# A minibinder for a DUF2381 family protein, mutation by mutation

Our starting design is a 66-residue minibinder that lays a strand and a helix against a DUF2381 family protein from Archangiaceae.

Starting binder: MKVKLDAKGYDRAIIKAVNKNGRRLTMRFDLKKGLEETERQIERTVETLLEEGYEVEVILIKDEEQ

Target: MVLVPLHDIELEDRFLLLVTLADGTELPFTVKGREERVDQQVNVFRDREGSKAVLASLYDALGRERVLKEENERHRKEETSVDHAFATLLANGSVKQTPFVQDQKWLLKDGDVEMTVRVYAGKAKAAVVFQITNQHRERPWSLMEARMATVSDGESRPFALRMTQAEIAPGGSATLAVVADRSAFASEKGPVNLALELFRGDGLQQAFVLLDHRLARE

Here is the predicted structure of the unmutated complex.
């Protein structure tokens, strides 16, 4: 295999790689560490450590947000912090301390995993809370990945995720919360609906939730 | 188009959908708890998928008896 960097990649850690197969076929690849989900800082697995600092940052950021009008370009980082903090509050069952209102609720069961799914509408944000019970007698359950993508085209969109524990022991339970900002529902052609997918540790899809763009109210 | 589902007597439901681009979506529901609530959620989901241009199939499953 021959590696040829065709262009210096600023920072996406990208290379162009040509792979020649035994039949002479050449396949160009863009090489990255993994899916680029680093991907714009959606900390899917990094939020498993519940932190009082995250909650404190939420309250400080909300109070400060009203003051920082001129430099709104930077507030994108503050909005990400707010989304993570809301996910923390929702995962802890503190929905009454958030502006979210339940829109839908149903039960989901697939194999030995049972979930109660609650979908929330909020100002400029939507949320989903999964209450997950692992009914398997021996096998722990873990989340490999959550994906947020447009319903029509499968285009990836950002979100915040918080889970009360990364692995659910046999017979155990955990809560997983997801928050998506209104901007995740935007496209050049107008608002789009989103699909949230949860993948379990063996890579199979465990849950699928449709999110209507109107959940994230103006 | 309004969708009406009568899932009384069934234990689980599966929605399978595919659009003209070959994108496939699958959703699973437990009907044993909160049947009316779950029927309504399935109806909403199917309506949304149809509006998005998907062909939609709803499969109702009856678990093995006691």
């Amino acid at each position: 295999m021959v590696l040829v960097p065709l262009h210096d990649i600023e920072l996406e850690d990208r290379f162009l790689l040509l792979v020649t197969l035994a039949d002479g076929t050449e396949l160009p690849f863009t090489v990255k560490g993994r899916e680029e989900r680093v991907d714009q800082q959606v900390n899917v697995f990094r939020d498993r450590e519940g932190s009082k600092a995250v909650l404190a940052s939420l309250y400080d950021a909300l109070g400060r947000e009203r003051v920082l009008k001129e430099e709104n370009e930077r507030h994108r980082k503050e909005e990400t912090s707010v989304d993570h903090a809301f996910a923390t509050l929702l995962a802890n069952g503190s929905v009454k301390q958030t502006p979210f209102v339940q829109d839908q609720k149903w039960l989901l069961k697939d194999g030995d995993v049972e979930m109660t799914v609650r979908v929330y509408a909020g100002k400029a944000k939507a949320a989903v809370v999964f209450q997950i019970t692992n009914q398997h007698r021996e096998r722990p359950w873990s989340l490999m990945e959550a994906r947020m993508a447009t319903v029509s085209d499968g285009e990836s969109r950002p979100f915040a995720l918080r889970m009360t524990q990364a692995e659910i022991a046999p017979g155990g339970s955990a809560t997983l919360a997801v928050v998506a900002d209104r901007s995740a529902f935007a496209s050049e052609k107008g608002p789009v609906n989103l699909a949230l997918e949860l993948f379990r540790g063996d890579g199979l899809q465990q849950a699928f939730v449709l999110l209507d763009h109107r959940l994230a109210r103006e | 188009m309004k969708v009406k589902l009568d899932a009384k007597g069934y234990d689980r439901a599966i929605i399978k959908a595919v659009n003209k681009n070959g994108r496939r979506l699958t959703m699973r529901f437990d009907l044993k708890k909160g049947l009316e609530e779950t029927e309504r959620q399935i109806e909403r989901t199917v309506e949304t998928l149809l509006e998005e241009g998907y062909e939609v199939e709803v499969i109702l499953i009856k678990d093995e008896e006691q």

Residues numbered above 100 are the target's, and the rest are the binder's unless I say otherwise. On the binder's second strand, Leu25 and Met27 rest on Phe208, Phe29 meets Trp106, and Asp30 pairs backbone to backbone with Leu107. The helix covers Gln104 and Leu210, while Arg23 and Tyr54 hold the target backbone around Val151.

Every structure and outcome here is computed rather than measured, so the predicted effects on binding may be mistaken. Each variant is built on the running best, initially our starting design.

## Tyr54Gln

Tyr54, in a loop, lies against Val151 and hydrogen-bonds to its backbone. With glutamine here, the variant ranks lower. Gln54 only grazes Val151, the pose shifts, and Arg23 loses its bond to Thr150. The ring probably supplies both packing and the reach for a hydrogen bond.

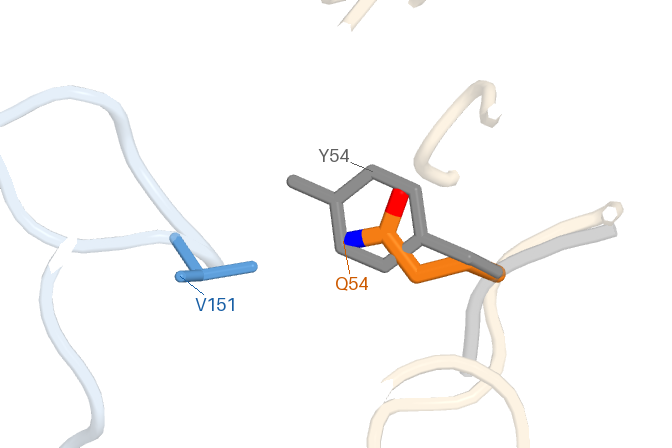
Tyr54Gln beside Val151, with the old side chain gray, the new one orange and target residues blue. The close-ups each come from a single predicted structure, whose polar contacts are dashed; the discussion ignores those that don't recur across predictions.

## Arg23Lys and Asp30Ser

On the second strand, Arg23 bonds to the backbone of Thr150 and Val151, while Asp30 pairs with Leu107 near the similarly charged Glu114. The double mutation ranks lower. Ser30 keeps the pairing and adds contact with Leu108, but Lys23 merely brushes Gly154. I suspect the lost arginine bonds, though neither mutation is isolated.

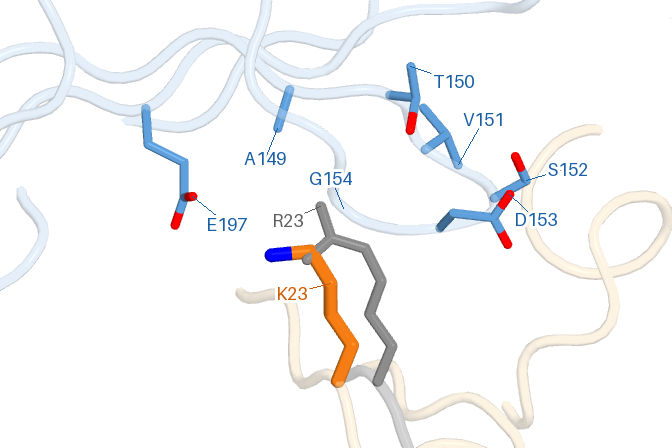
Arg23Lys beside the target stretch from Ala149 to Gly154.

## Arg23Tyr and Thr38Tyr

Now tyrosine replaces both the backbone-binding Arg23 and Thr38, a helix residue that skims Trp106. This variant ranks far lower. It has no reliably predicted pose, so we cannot read its contacts or assign blame.

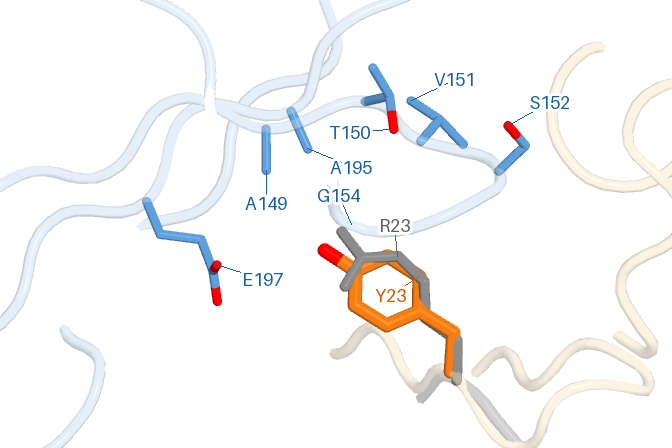
Arg23Tyr, overlaid on the earlier pose, near Thr150, Val151 and Ser152.

## Arg23Leu

Here Arg23, with its bonds to Thr150 and Val151, changes alone. Leucine ranks lower. It settles against Asp153 in a shifted pose. Its side chain cannot donate hydrogen bonds, which suggests that packing is a poor substitute here.

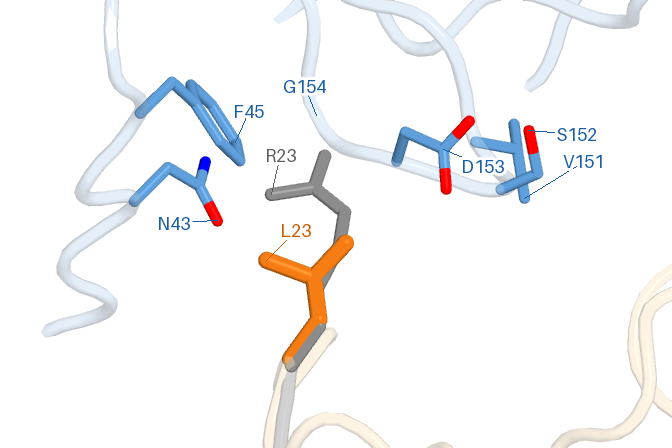
Arg23Leu with Val151, Ser152, Asp153 and Gly154.

## Thr38His and Gln41Ser

On the helix, Thr38 skims Trp106, while Gln41 bonds to Gln104 and leans on both. Changing the pair leaves the ranking about level, so we keep the starting design. In a shifted pose, His38 contacts Trp106 and Leu107 and bonds to the latter's backbone. Ser41 keeps the Gln104 bond without the packing, so gain and loss may cancel.

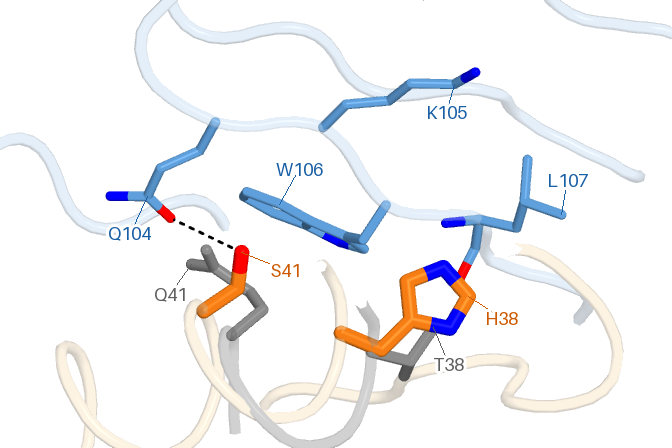
Thr38His and Gln41Ser along the target strand from Gln104 to Leu107.

## Glu39Gln and Gln41Asn

Glu39, also on the helix, has no lasting target contact, and Gln41 still engages Gln104 and Trp106. The variant ranks about the same and is set aside. Gln39 stays out of the interface, while Asn41 bonds to Gln104 and touches Trp106. The shorter amide apparently does much the same job.

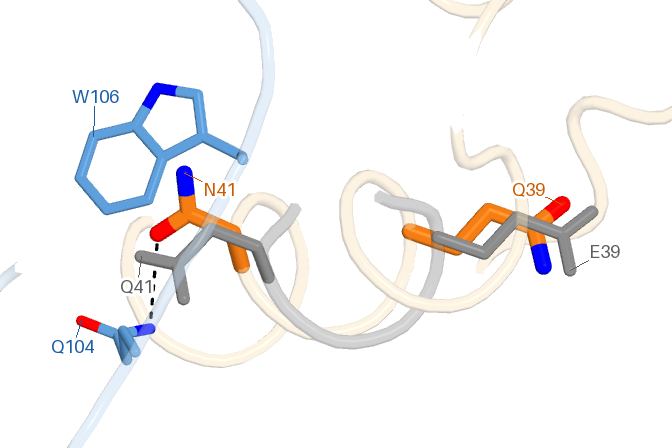
Glu39Gln and Gln41Asn, shown with Gln104 and Trp106.

## Thr38His and Thr45Asn

Both helix threonines make only faint contact, Thr38 with Trp106 and Thr45 with Leu210. This pair ranks higher and becomes the running best. His38 again meets Trp106 and Leu107, with its backbone bond. Asn45 rests on Leu210 and bonds to Gln104, while Gln41 gives up that bond and its Trp106 contact. Met27 now reaches Trp106. The longer polar side chains plausibly close gaps, but we cannot credit either alone.

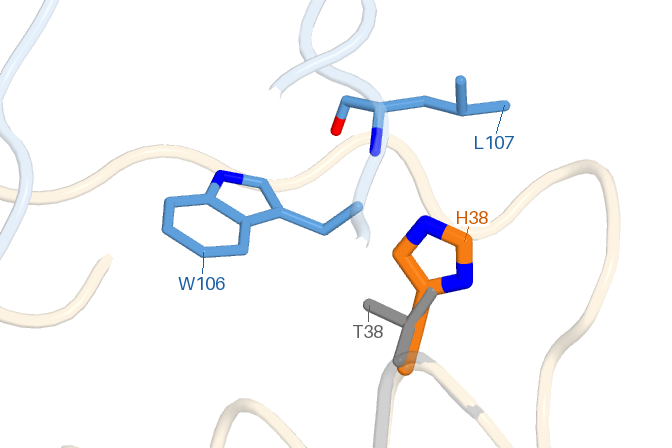
Thr38His beside Trp106 and Leu107.

## Arg23Asp and Glu37Leu

Arg23 still holds the target backbone and now touches Gly154, while Glu37, on the helix, grazes Lys105. Together these mutations rank far lower, and no trustworthy pose emerges. Aspartate cannot donate arginine's hydrogen bonds and might repel Asp153, though Leu37 could also contribute.

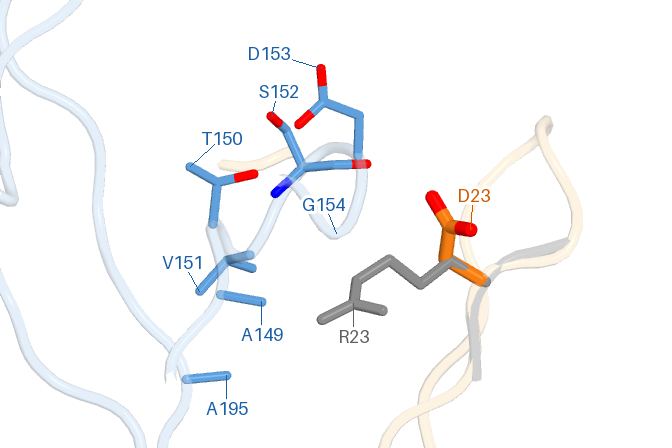
Arg23Asp, overlaid on the earlier pose, near Thr150, Val151 and Asp153.

## Arg12Glu and Lys33Tyr

Arg12, on the first strand, just reaches Lys109, and the loop residue Lys33 lies against Leu107. The result ranks far lower than the running best. Glu12 has no stable contact, and Tyr33 sits against Lys109. The binder shifts and loses Asp30's backbone pairing with Leu107, a plausible cost that either mutation could cause.

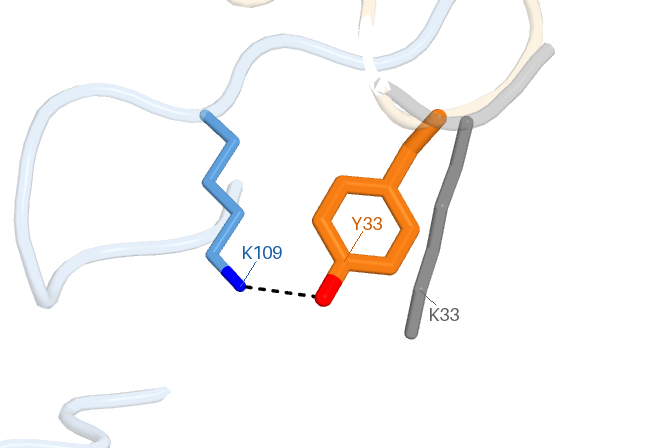
Lys33Tyr with the target's Lys109.

## Arg12Met

What if only Arg12 changes, given its slight contact with Lys109? Methionine ranks far lower. It finds no steady partner, the pose moves, Met27 leaves Trp106, and Asn45 loses its Gln104 bond. Arg12's own contacts do not explain so large an effect; perhaps its charge or its role in the fold matters.

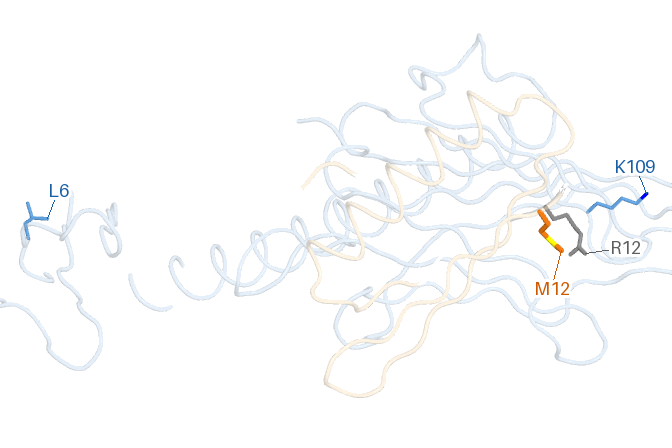
Arg12Met with the target's Leu6 and Lys109.

## Gln41Ser

In the running best, Gln41 simply leans on Gln104. Serine ranks higher, and we carry it forward. Ser41 lightly touches Gln104, Lys105 and Trp106. As the pose shifts, Glu37 meets Lys105, and Glu51 forms a salt bridge with Arg214, although it also nears the negative Asp212. With Asn45 bonding to Gln104, a smaller residue may let the helix settle.

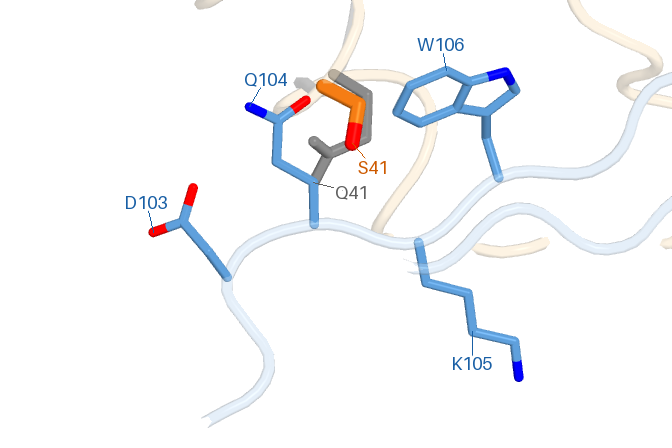
Gln41Ser facing the target strand from Asp103 to Trp106.

## Arg23Lys and Leu35Met

Arg23 bonds to Thr150 and Val151 and now touches Asp153, while Leu35, in a loop, rests on Leu107. The ranking hardly moves, and the running best stays. In a shifted pose, Lys23 bonds to the Ser152 backbone and Met35 brushes Lys105. That replacement bond, absent from the earlier lysine variant, may explain the tolerance.

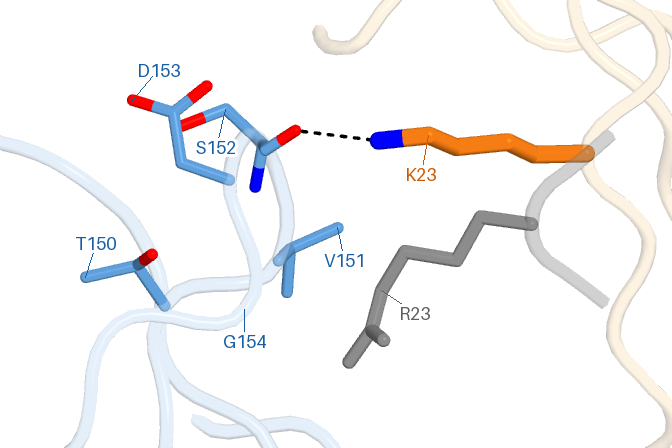
Arg23Lys beside the target stretch from Thr150 to Gly154.

## Lys32Thr and Arg44Lys

The loop residue Lys32 has no persistent contact. Arg44, on the helix, lies against Gln104 and holds Asp103 through a salt bridge and a backbone hydrogen bond. This variant ranks higher, giving us a new running best. Lys44 preserves those interactions, and Thr32 remains uninvolved. Elsewhere, Thr48 gains contact with Asp212 and Arg23 loses its Thr150 bond. These changes offer no clear explanation.

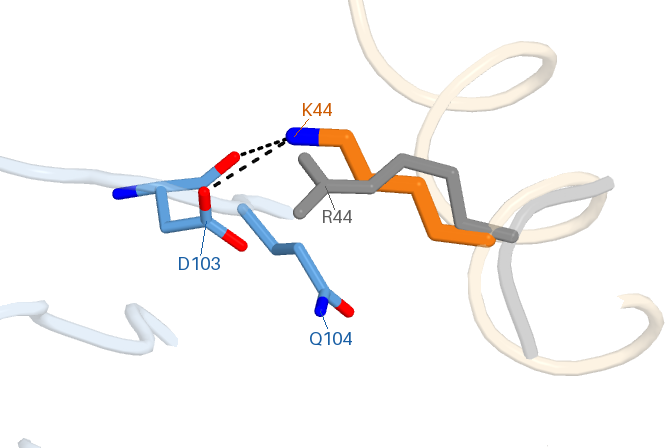
Arg44Lys with Asp103 and Gln104.

## Lys16Arg and Thr48Met

Lys16, on the first strand, has no regular target partner. Thr48, on the helix, sits among Asn193, Leu210 and Asp212, hydrogen-bonding to the aspartate. The pair ranks lower. Arg16 stays uninvolved, while Met48 adds contact with Leu211 but loses the bond. The pose shifts, and Lys33's salt bridge to Glu114 breaks. A small hydroxyl side chain may suit this partly polar site better.

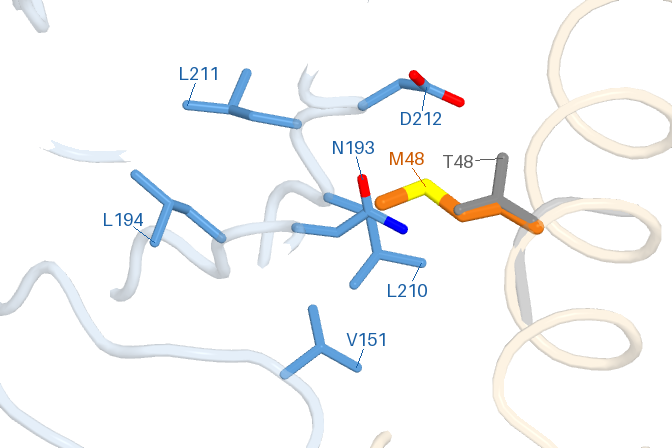
Thr48Met among Asn193, Leu210, Leu211 and Asp212.

## Thr48Met and Lys62Arg

Thr48, with its Asp212 bond, now changes alongside Lys62, a loop residue without steady target contact. Again the variant ranks lower. Arg62 finds no partner, Met48 repeats its contacts, and the same salt bridge disappears in a shifted pose. The repetition points toward methionine as the cause.

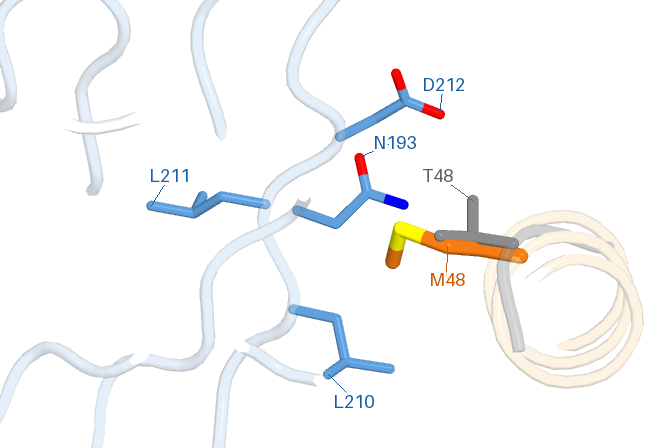
Thr48Met with Asn193 and the target stretch from Leu210 to Asp212.

## Asn21Lys

Asn21 sits in a loop with no lasting hold on the target. Lysine ranks about level with the running best and is not kept. It does form a salt bridge with Asp153, but the cost of displacing water may offset the attraction.

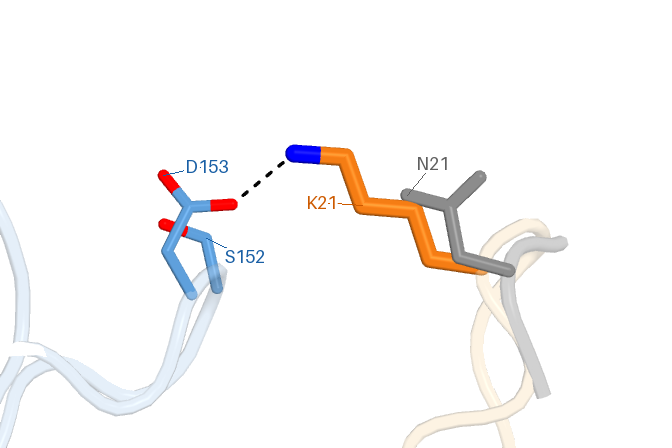
Asn21Lys near Ser152 and Asp153.

## What this target wants

The overall best carries Lys32Thr, Thr38His, Gln41Ser, Arg44Lys and Thr45Asn. It ranks far higher than the start, and its interface is predicted with confidence.

Final binder: MKVKLDAKGYDRAIIKAVNKNGRRLTMRFDLTKGLEEHERSIEKNVETLLEEGYEVEVILIKDEEQ

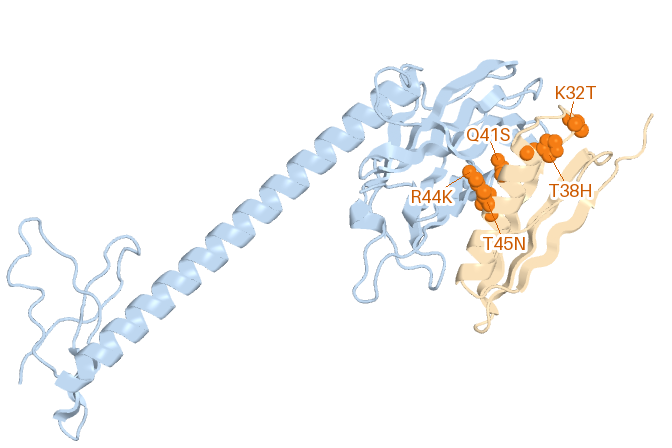
The final complex, with the target pale blue, the binder pale orange and the mutated side chains as orange spheres.

The predictions favor a binder strand that pairs with Leu107 through position 30, with hydrophobic side chains at 25, 27 and 29 covering Phe208 and Trp106. Around Val151, they favor side chains that bond to the target backbone: tyrosine at 54 and arginine at 23, where lysine is tolerated in only one setting.

Along the helix, they favor a small serine at 41, a positive charge at 44 facing Asp103, and threonine at 48 bonding to Asp212. His38 and Asn45 are favored as a pair, although only Asn45, bonding to Gln104, features among the final contacts.

The predictions argue against leucine, tyrosine or aspartate at 23, glutamine at 54 and methionine at 48, though several of these appear only alongside other mutations. They also favor keeping Arg12, whose faint contact with the target understates its predicted importance.